The nanobody covered a patch of an OsmC family protein from Erysipelothrix where a helix lay beside the edge of a β-sheet. The helix presented a leucine, glutamates and an arginine, while the strands offered aromatic rings, an aspartate and exposed backbone. The structures, and every verdict on whether binding rose, fell or held, were computed rather than measured.

Target sequence: MTSIYKTTAINETTVPNQTRIEDGLALAMTPPLDEQEGSNPEQLLAMSWATCLNATSQALLKARKLEHHSRVRVEVDLHKEANGVGYYFSAYAYLAVEGLSLEESERLVRQAHERCPVSKLIHGNEHVDVFVEAY

Starting nanobody, numbered sequentially rather than by an antibody scheme: QVQLVESGGGLVQAGGSLRLSCAASGITSSIRVLGWYRQAPGKERELVAGINTPGGVTYYADSVKGRFTISRDNAKNTVYLQMNSLKPEDTAVYYCAARLAGSLDWDYWGQGTQVTVSS

Computed backbone of the complex, before any changes:
Amino acid sequence: MTSIYKTTAINETTVPNQTRIEDGLALAMTPPLDEQEGSNPEQLLAMSWATCLNATSQALLKARKLEHHSRVRVEVDLHKEANGVGYYFSAYAYLAVEGLSLEESERLVRQAHERCPVSKLIHGNEHVDVFVEAY
Amino acid sequence: QVQLVESGGGLVQAGGSLRLSCAASGITSSIRVLGWYRQAPGKERELVAGINTPGGVTYYADSVKGRFTISRDNAKNTVYLQMNSLKPEDTAVYYCAARLAGSLDWDYWGQGTQVTVSS
């Protein structure tokens, strides 16, 4: 197994309300139900997947020698467990491709989900799926 | 397993309207997308509308935008296709299809209902 890129994120209680990349970007963290400025795990997950899935979609379009604008919208929701103990996320991604037929867009989002590295980490989870939407 | 049954097809004059229904039965909790395909004689099957179960987000083929509306009644596990301003080009067998969570393809198909639009 060969690694071609590695990054490390750190969150620690001695540096409150912050998550940082080792020797890099640092972001303020605020719980999602708190209305103060800052990010949260939901936003970080949504941004990560939106970025990765749209880049994957563009790579697939390029491989087919197609040029279309695309957008990925990711909804991450925080849920309480049914038994009242604990929480879980749902994550749904919506791909829109300008000028591509509906049939081709449905096929593209499935293929992008198969190839996207973020999708591969979360695939098989009953609270994760991908869809198409209007551009 | 899931069964899909379409109804509401028929003969209608151009400019008219029809409402198709697709009743889903069986183990329906894992359905993530319900869609309508159509197939005219000698043509390939075409996806014309879909509705995503989370949030009820709808999408349409360009050829039917503004004329067709897909909707869902979750209590009845039924999806509808309201077809307005019908054209002879809309003549086809219309199929309901369902995709399950995590699936790479459409998992279940109905038997189809004929829509014929006369000029």
């Amino acid at each position: 197994m060969t690694s071609i890129y590695k990054t490390t994120a750190i969150n620690e209680t001695t540096v409150p309300n912050q998550t940082r990349i080792e020797d890099g970007l640092a972001l303020a963290m605020t719980p999602p139900l708190d209305e103060q400025e800052g990010s949260n795990p939901e936003q970080l997950l949504a941004m990560s997947w939106a970025t990765c899935l749209n880049a994957t979609s563009q790579a697939l379009l390029k491989a087919r020698k197609l040029e279309h604008h695309s957008r990925v919208r990711v909804e991450v929701d925080l849920h309480k467990e049914a038994n009242g103990v604990g929480y879980y996320f749902s994550a749904y991604a919506y791909l829109a491709v300008e000028g591509l037929s509906l049939e081709e867009s449905e096929r593209l989002v499935r293929q992008a989900h198969e190839r996207c590295p973020v999708s591969k980490l979360i695939h098989g989870n009953e609270h994760v799926d991908v869809f198409v939407e209007a551009y | 397993q899931v069964q899909l049954v379409e109804s509401g097809g028929g003969l209608v004059q151009a400019g008219g309207s029809l409402r198709l229904s697709c009743a889903a039965s069986g183990i329906t909790s894992s359905i993530r997308v319900l869609g309508w395909y159509r197939q005219a004689p000698g043509k390939e099957r075409e996806l014309v509308a879909g509705i995503n179960t989370p949030g009820g987000v709808t999408y349409y083929a360009d050829s039917v935008k503004g004329r067709f509306t897909i909707s869902r009644d979750n209590a009845k596990n039924t999806v509808y296709l309201q077809m307005n301003s019908l054209k002879p080009e809309d003549t086809a067998v219309y199929y309901c299809a369902a995709r399950l969570a995590g699936s790479l393809d459409w998992d279940y198909w109905g038997q189809g209902t004929q829509v014929t639009v006369s000029s």

The first trial combined Tyr59Gly in the binder's CDR2 with Ala101Met in CDR3. Tyr59 had rested on the target's Leu102 and Val132 and hydrogen-bonded to Glu106, while Ala101 only grazed Asp129. Benchmarked against the starting design, the pair ranked higher for predicted binding and became the running best. Gly59 gave up nearly all the tyrosine's contacts, but Met101 reached the target's Glu126, and the binder's Leu47 and Val57 met Glu103 and Glu133, respectively. Neither substitution could be credited alone.

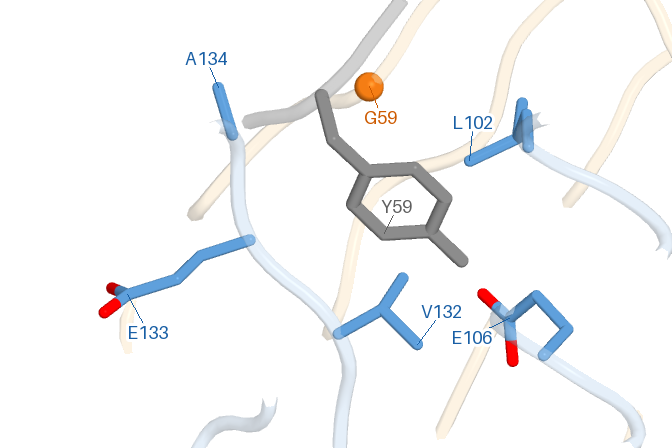
Tyr59Gly near the target's Leu102, Glu106 and Val132, with the old side chain gray, the new one orange and target residues blue. Each close-up shows one of several predicted models, with close polar atoms joined by dashes; some don't hold up in repeat predictions, and the text doesn't count them.

Asn52Arg replaced a CDR2 residue that lay against the target's Phe131. The prediction was a large regression from the running best. No reliable pose emerged; perhaps the long, charged side chain had no room against the sheet.

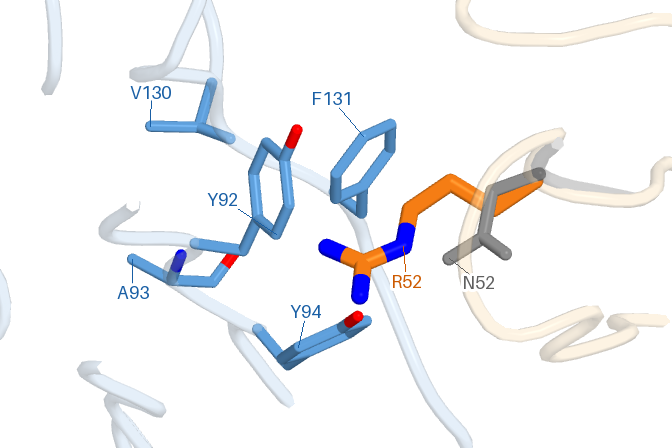
Asn52Arg laid onto the earlier design's pose, near the target's Tyr92, Tyr94 and Phe131.

Gly50Leu added a side chain in CDR2 where the glycine had scarcely reached the target's Leu102. The model expected binding to rise, and the substitution was kept. Leu50 nestled against Leu102, Glu106 and Val132, and the binder's Leu47 and Trp106 also settled onto Glu106. The leucine probably filled a largely hydrophobic gap between helix and strand.

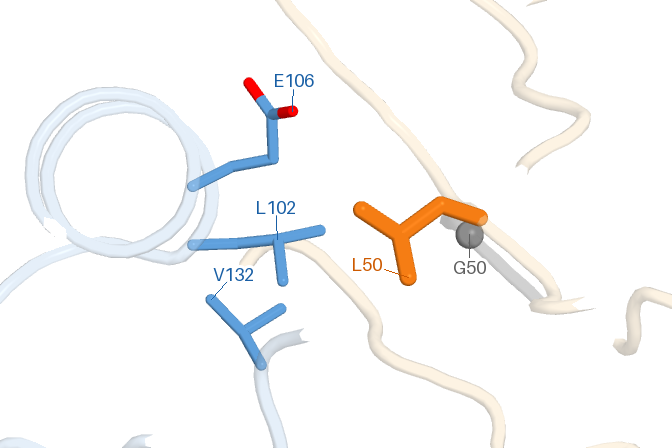
Gly50Leu with the target's Leu102, Glu106 and Val132.

Val33Trp enlarged a CDR1 residue in contact with the target's Phe131. In silico, affinity declined sharply relative to the running best. The variant could not be placed with confidence, suggesting that an indole was too big for the valine's space.

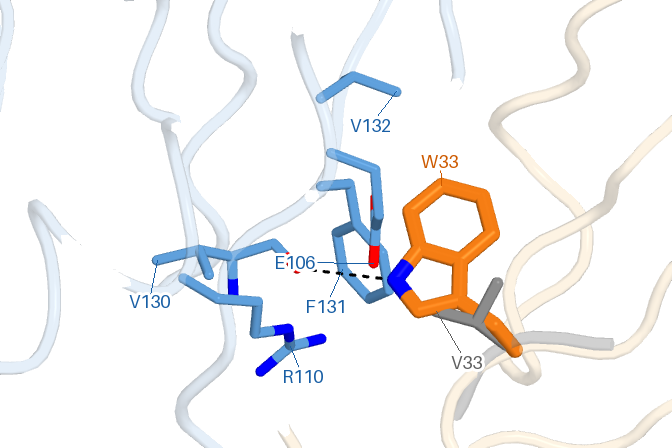
Val33Trp near the target's Val130, Phe131 and Val132.

Asn52Ile replaced the asparagine, which by then hydrogen-bonded to the target's Tyr94 as well as touching Phe131. Against the running best, it ranked lower for predicted binding. Isoleucine kept the Phe131 contact but could not make the hydrogen bond, and the binder's Val57 left Tyr94. Taken with the arginine result, this suggested a site suited to a small polar residue.

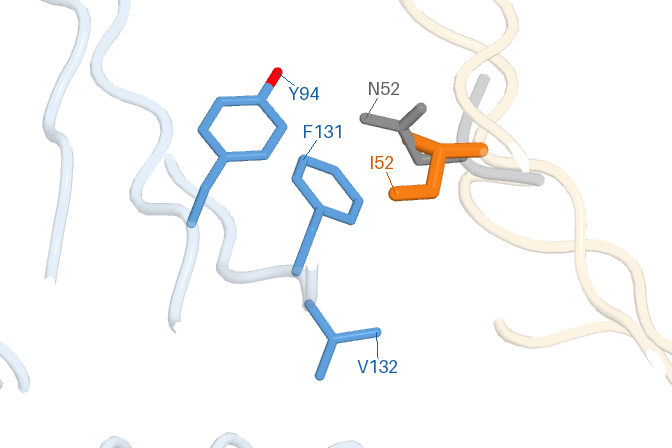
Asn52Ile with the target's Tyr94, Phe131 and Val132.

Leu104Tyr altered a CDR3 residue that leaned on the target's Glu114 and hydrogen-bonded through its backbone to Arg110. The computed result was an improvement on the running best, and it was carried forward. Tyr104 preserved those contacts, spread onto His113 and His123, and hydrogen-bonded to the latter. A broad ring with a polar tip seemed well matched to this histidine-lined corner.

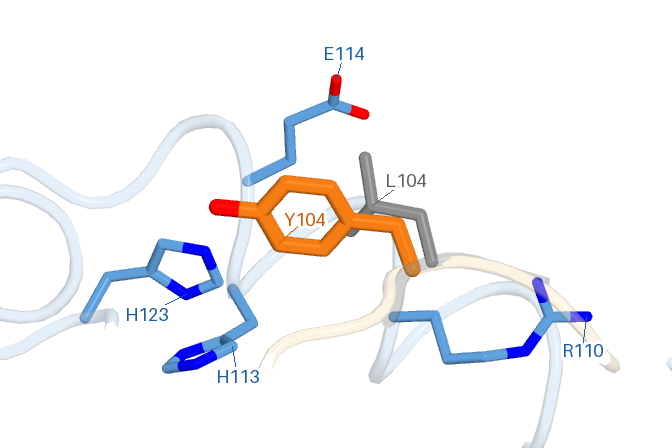
Leu104Tyr with the target's Arg110, His113, Glu114 and His123.

Tyr104His put a smaller ring in place of the tyrosine spanning the target's His113, Glu114 and His123. The model expected binding roughly to hold, so tyrosine stayed. His104 lost His113 but hydrogen-bonded to both Glu114 and His123, which may have compensated.

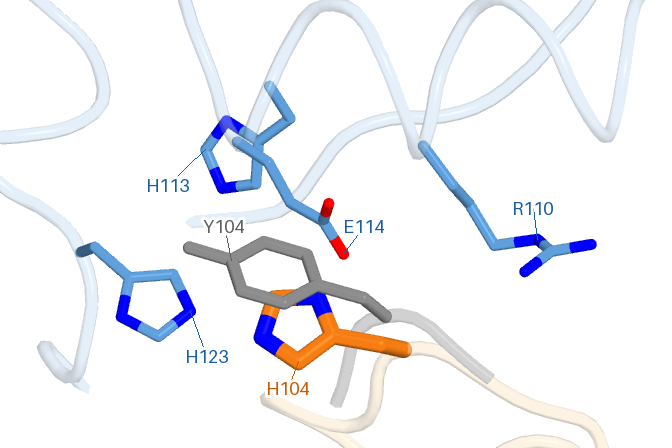
Tyr104His with the target's Arg110, His113, Glu114 and His123.

Arg99Tyr and Tyr104Arg came together in CDR3. Arg99 had lain against the target's Arg110, formed a salt bridge with Asp129 and hydrogen-bonded to the Val130 backbone; Tyr104 had occupied the histidine corner. In silico, affinity fell far below that of the running best. Tyr99 touched and hydrogen-bonded to Arg110 but abandoned the strand, while Arg104 paired with Glu114 and lost both histidines. Either loss could have been responsible.

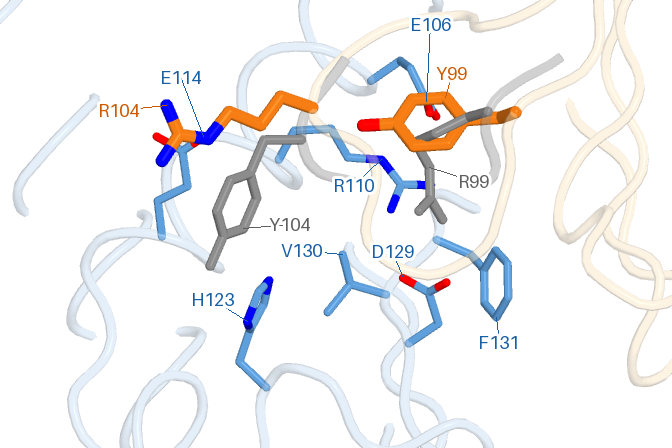
Arg99Tyr and Tyr104Arg with the target's Arg110, Glu114, His123, Asp129 and Val130.

Trp106Tyr exchanged the CDR3 ring that rested on the target's Glu106. It ranked about level with the running best for predicted binding and was not adopted. Tyr106 hydrogen-bonded to Glu106 and touched Arg110, which also gained a salt bridge from the binder's Asp105. Either aromatic apparently covered this stretch of helix adequately.

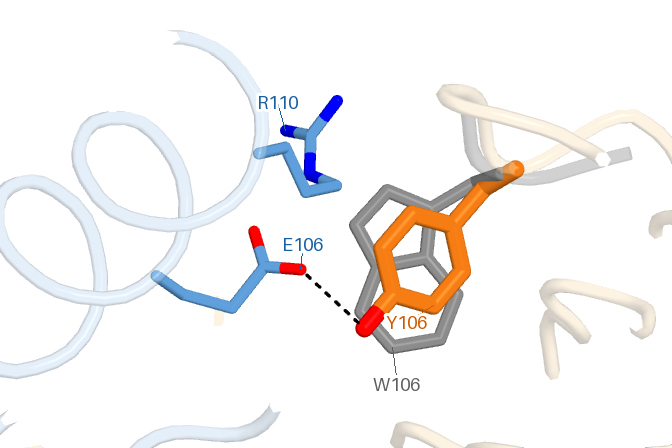
Trp106Tyr with the target's Glu106 and Arg110.

Pro54Lys changed a CDR2 residue sitting on the target's Tyr92 and Phe131. The prediction was essentially no change from the running best, and proline remained. Lysine touched the same rings, probably through its aliphatic stem.

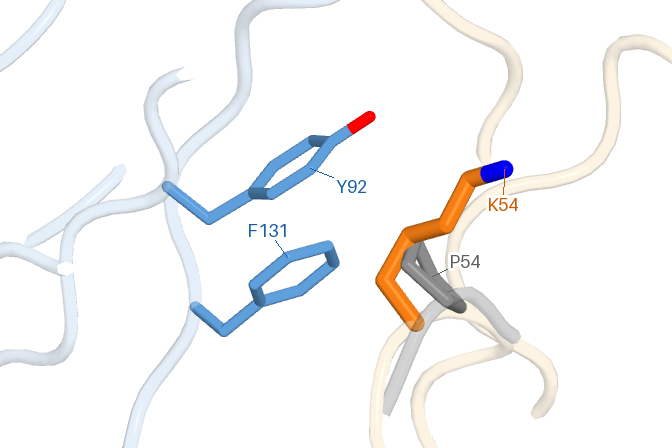
Pro54Lys with the target's Tyr92 and Phe131.

Gly59Tyr restored the original CDR2 residue where glycine just brushed the target's Leu102. The model expected binding to fall. Tyr59 reached Leu102, Val132, Glu133 and Ala134 without regaining its hydrogen bond to Glu106, while the binder's Arg99 slipped off Arg110 and Tyr104 off His113. With Leu50 now present, the ring may have shifted the binder at the expense of CDR3.

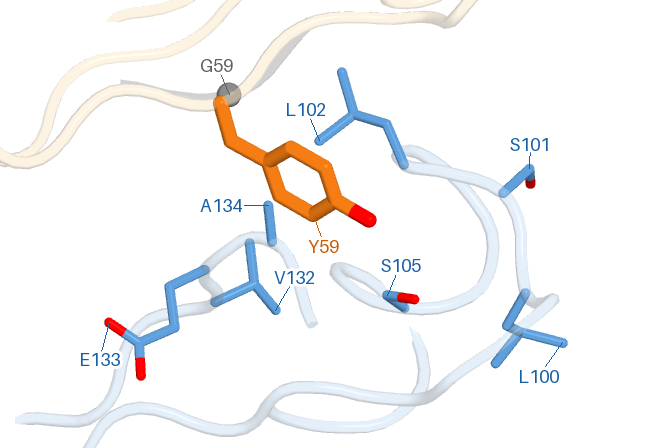
Gly59Tyr with the target's Leu102, Val132, Glu133 and Ala134.

Arg99Asn, on its own, shortened the CDR3 arginine that engaged the target's Arg110, Asp129 and Val130. In silico, affinity declined steeply relative to the running best. Asn99 made no lasting contact, and the binder's Arg32 left the Glu126 and Val128 backbone for Glu106 and Val130. Arginine's reach and charge, which the earlier tyrosine also could not reproduce, probably anchored CDR3 to the strand edge.

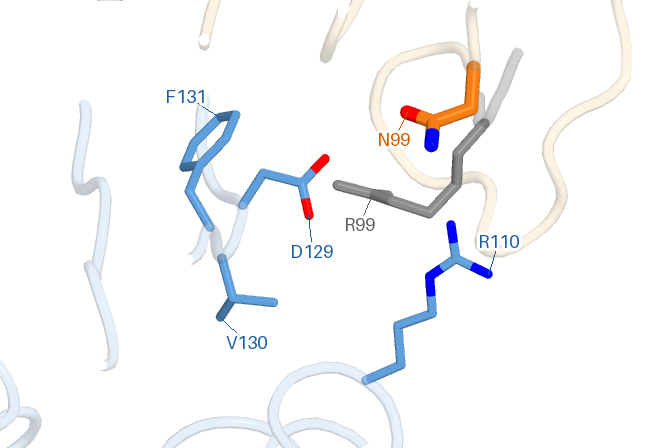
Arg99Asn with the target's Arg110, Asp129, Val130 and Phe131.

Arg32Met removed a charge from CDR1, where the arginine had touched the target's Phe131, formed a salt bridge with Asp129 and hydrogen-bonded to the Glu126 and Val128 backbone. Benchmarked against the running best, it ranked lower for predicted binding. Met32 lay against Tyr92, Asp129 and Phe131, but nonpolar contact seemed a poor replacement for the guanidinium's bonds.

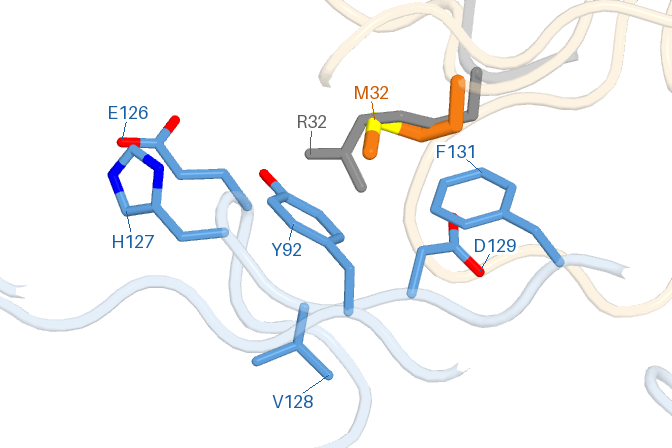
Arg32Met with the target's Tyr92, Glu126, Val128, Asp129 and Phe131.

Trp106Gln swapped the CDR3 indole on the target's Glu106 for a flexible amide. The computed outcome was a large regression from the running best. Gln106 found no stable partner and the binder's Leu50 lost Glu106, although its Asp107 gained a salt bridge to Arg110. Since tyrosine had been tolerated, the missing ring was the likely cause.

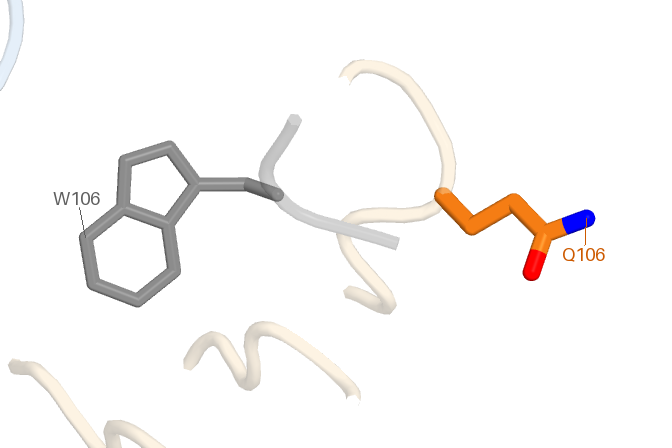
Trp106Gln, with the old binder laid onto the new pose and no target residue near enough to draw.

Val57Gly removed a CDR2 side chain that touched the target's Tyr94 and Glu133. The model expected binding to rise, and the substitution was kept. Gly57 made no persistent contact, but the binder's Asn52 regained a hydrogen bond to the Val132 backbone that it had made in the starting design. Less bulk or more flexibility may have let the loop settle against the strand.

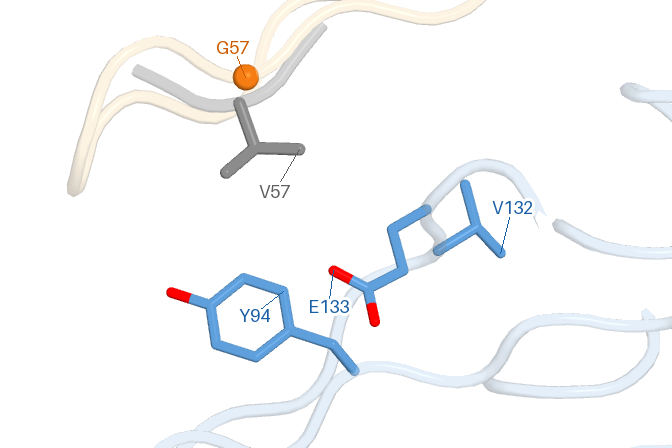
Val57Gly with the target's Tyr94, Val132 and Glu133.

The best design overall thus carried Gly50Leu, Val57Gly, Tyr59Gly, Ala101Met and Leu104Tyr. Its interface was modelled with confidence, and its predicted binding was far better than the starting design's.

Final sequence: QVQLVESGGGLVQAGGSLRLSCAASGITSSIRVLGWYRQAPGKERELVALINTPGGGTGYADSVKGRFTISRDNAKNTVYLQMNSLKPEDTAVYYCAARLMGSYDWDYWGQGTQVTVSS

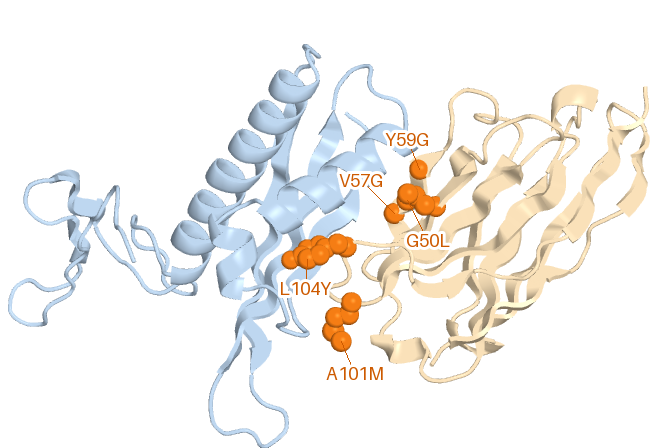
The final complex, with the target pale blue, the binder pale orange and side chains that differ from the start as orange spheres.

Along the target's strand edge, the predictions favored arginines at binder positions 32 and 99, pairing with Asp129 and bonding to exposed backbone, with a compact valine at 33 and asparagine at 52 against Phe131. On the helix side, they favored leucine at 50 between Leu102 and Val132, tryptophan or tyrosine at 106 over Glu106, and tyrosine or histidine at 104 beside Glu114 and His123. Position 54 tolerated proline or lysine, while glycine was preferred at 57 and 59 even though larger residues touched more of the target. They argued against giving up either arginine, removing the ring at 106, crowding position 33, or putting a long or nonpolar side chain at 52.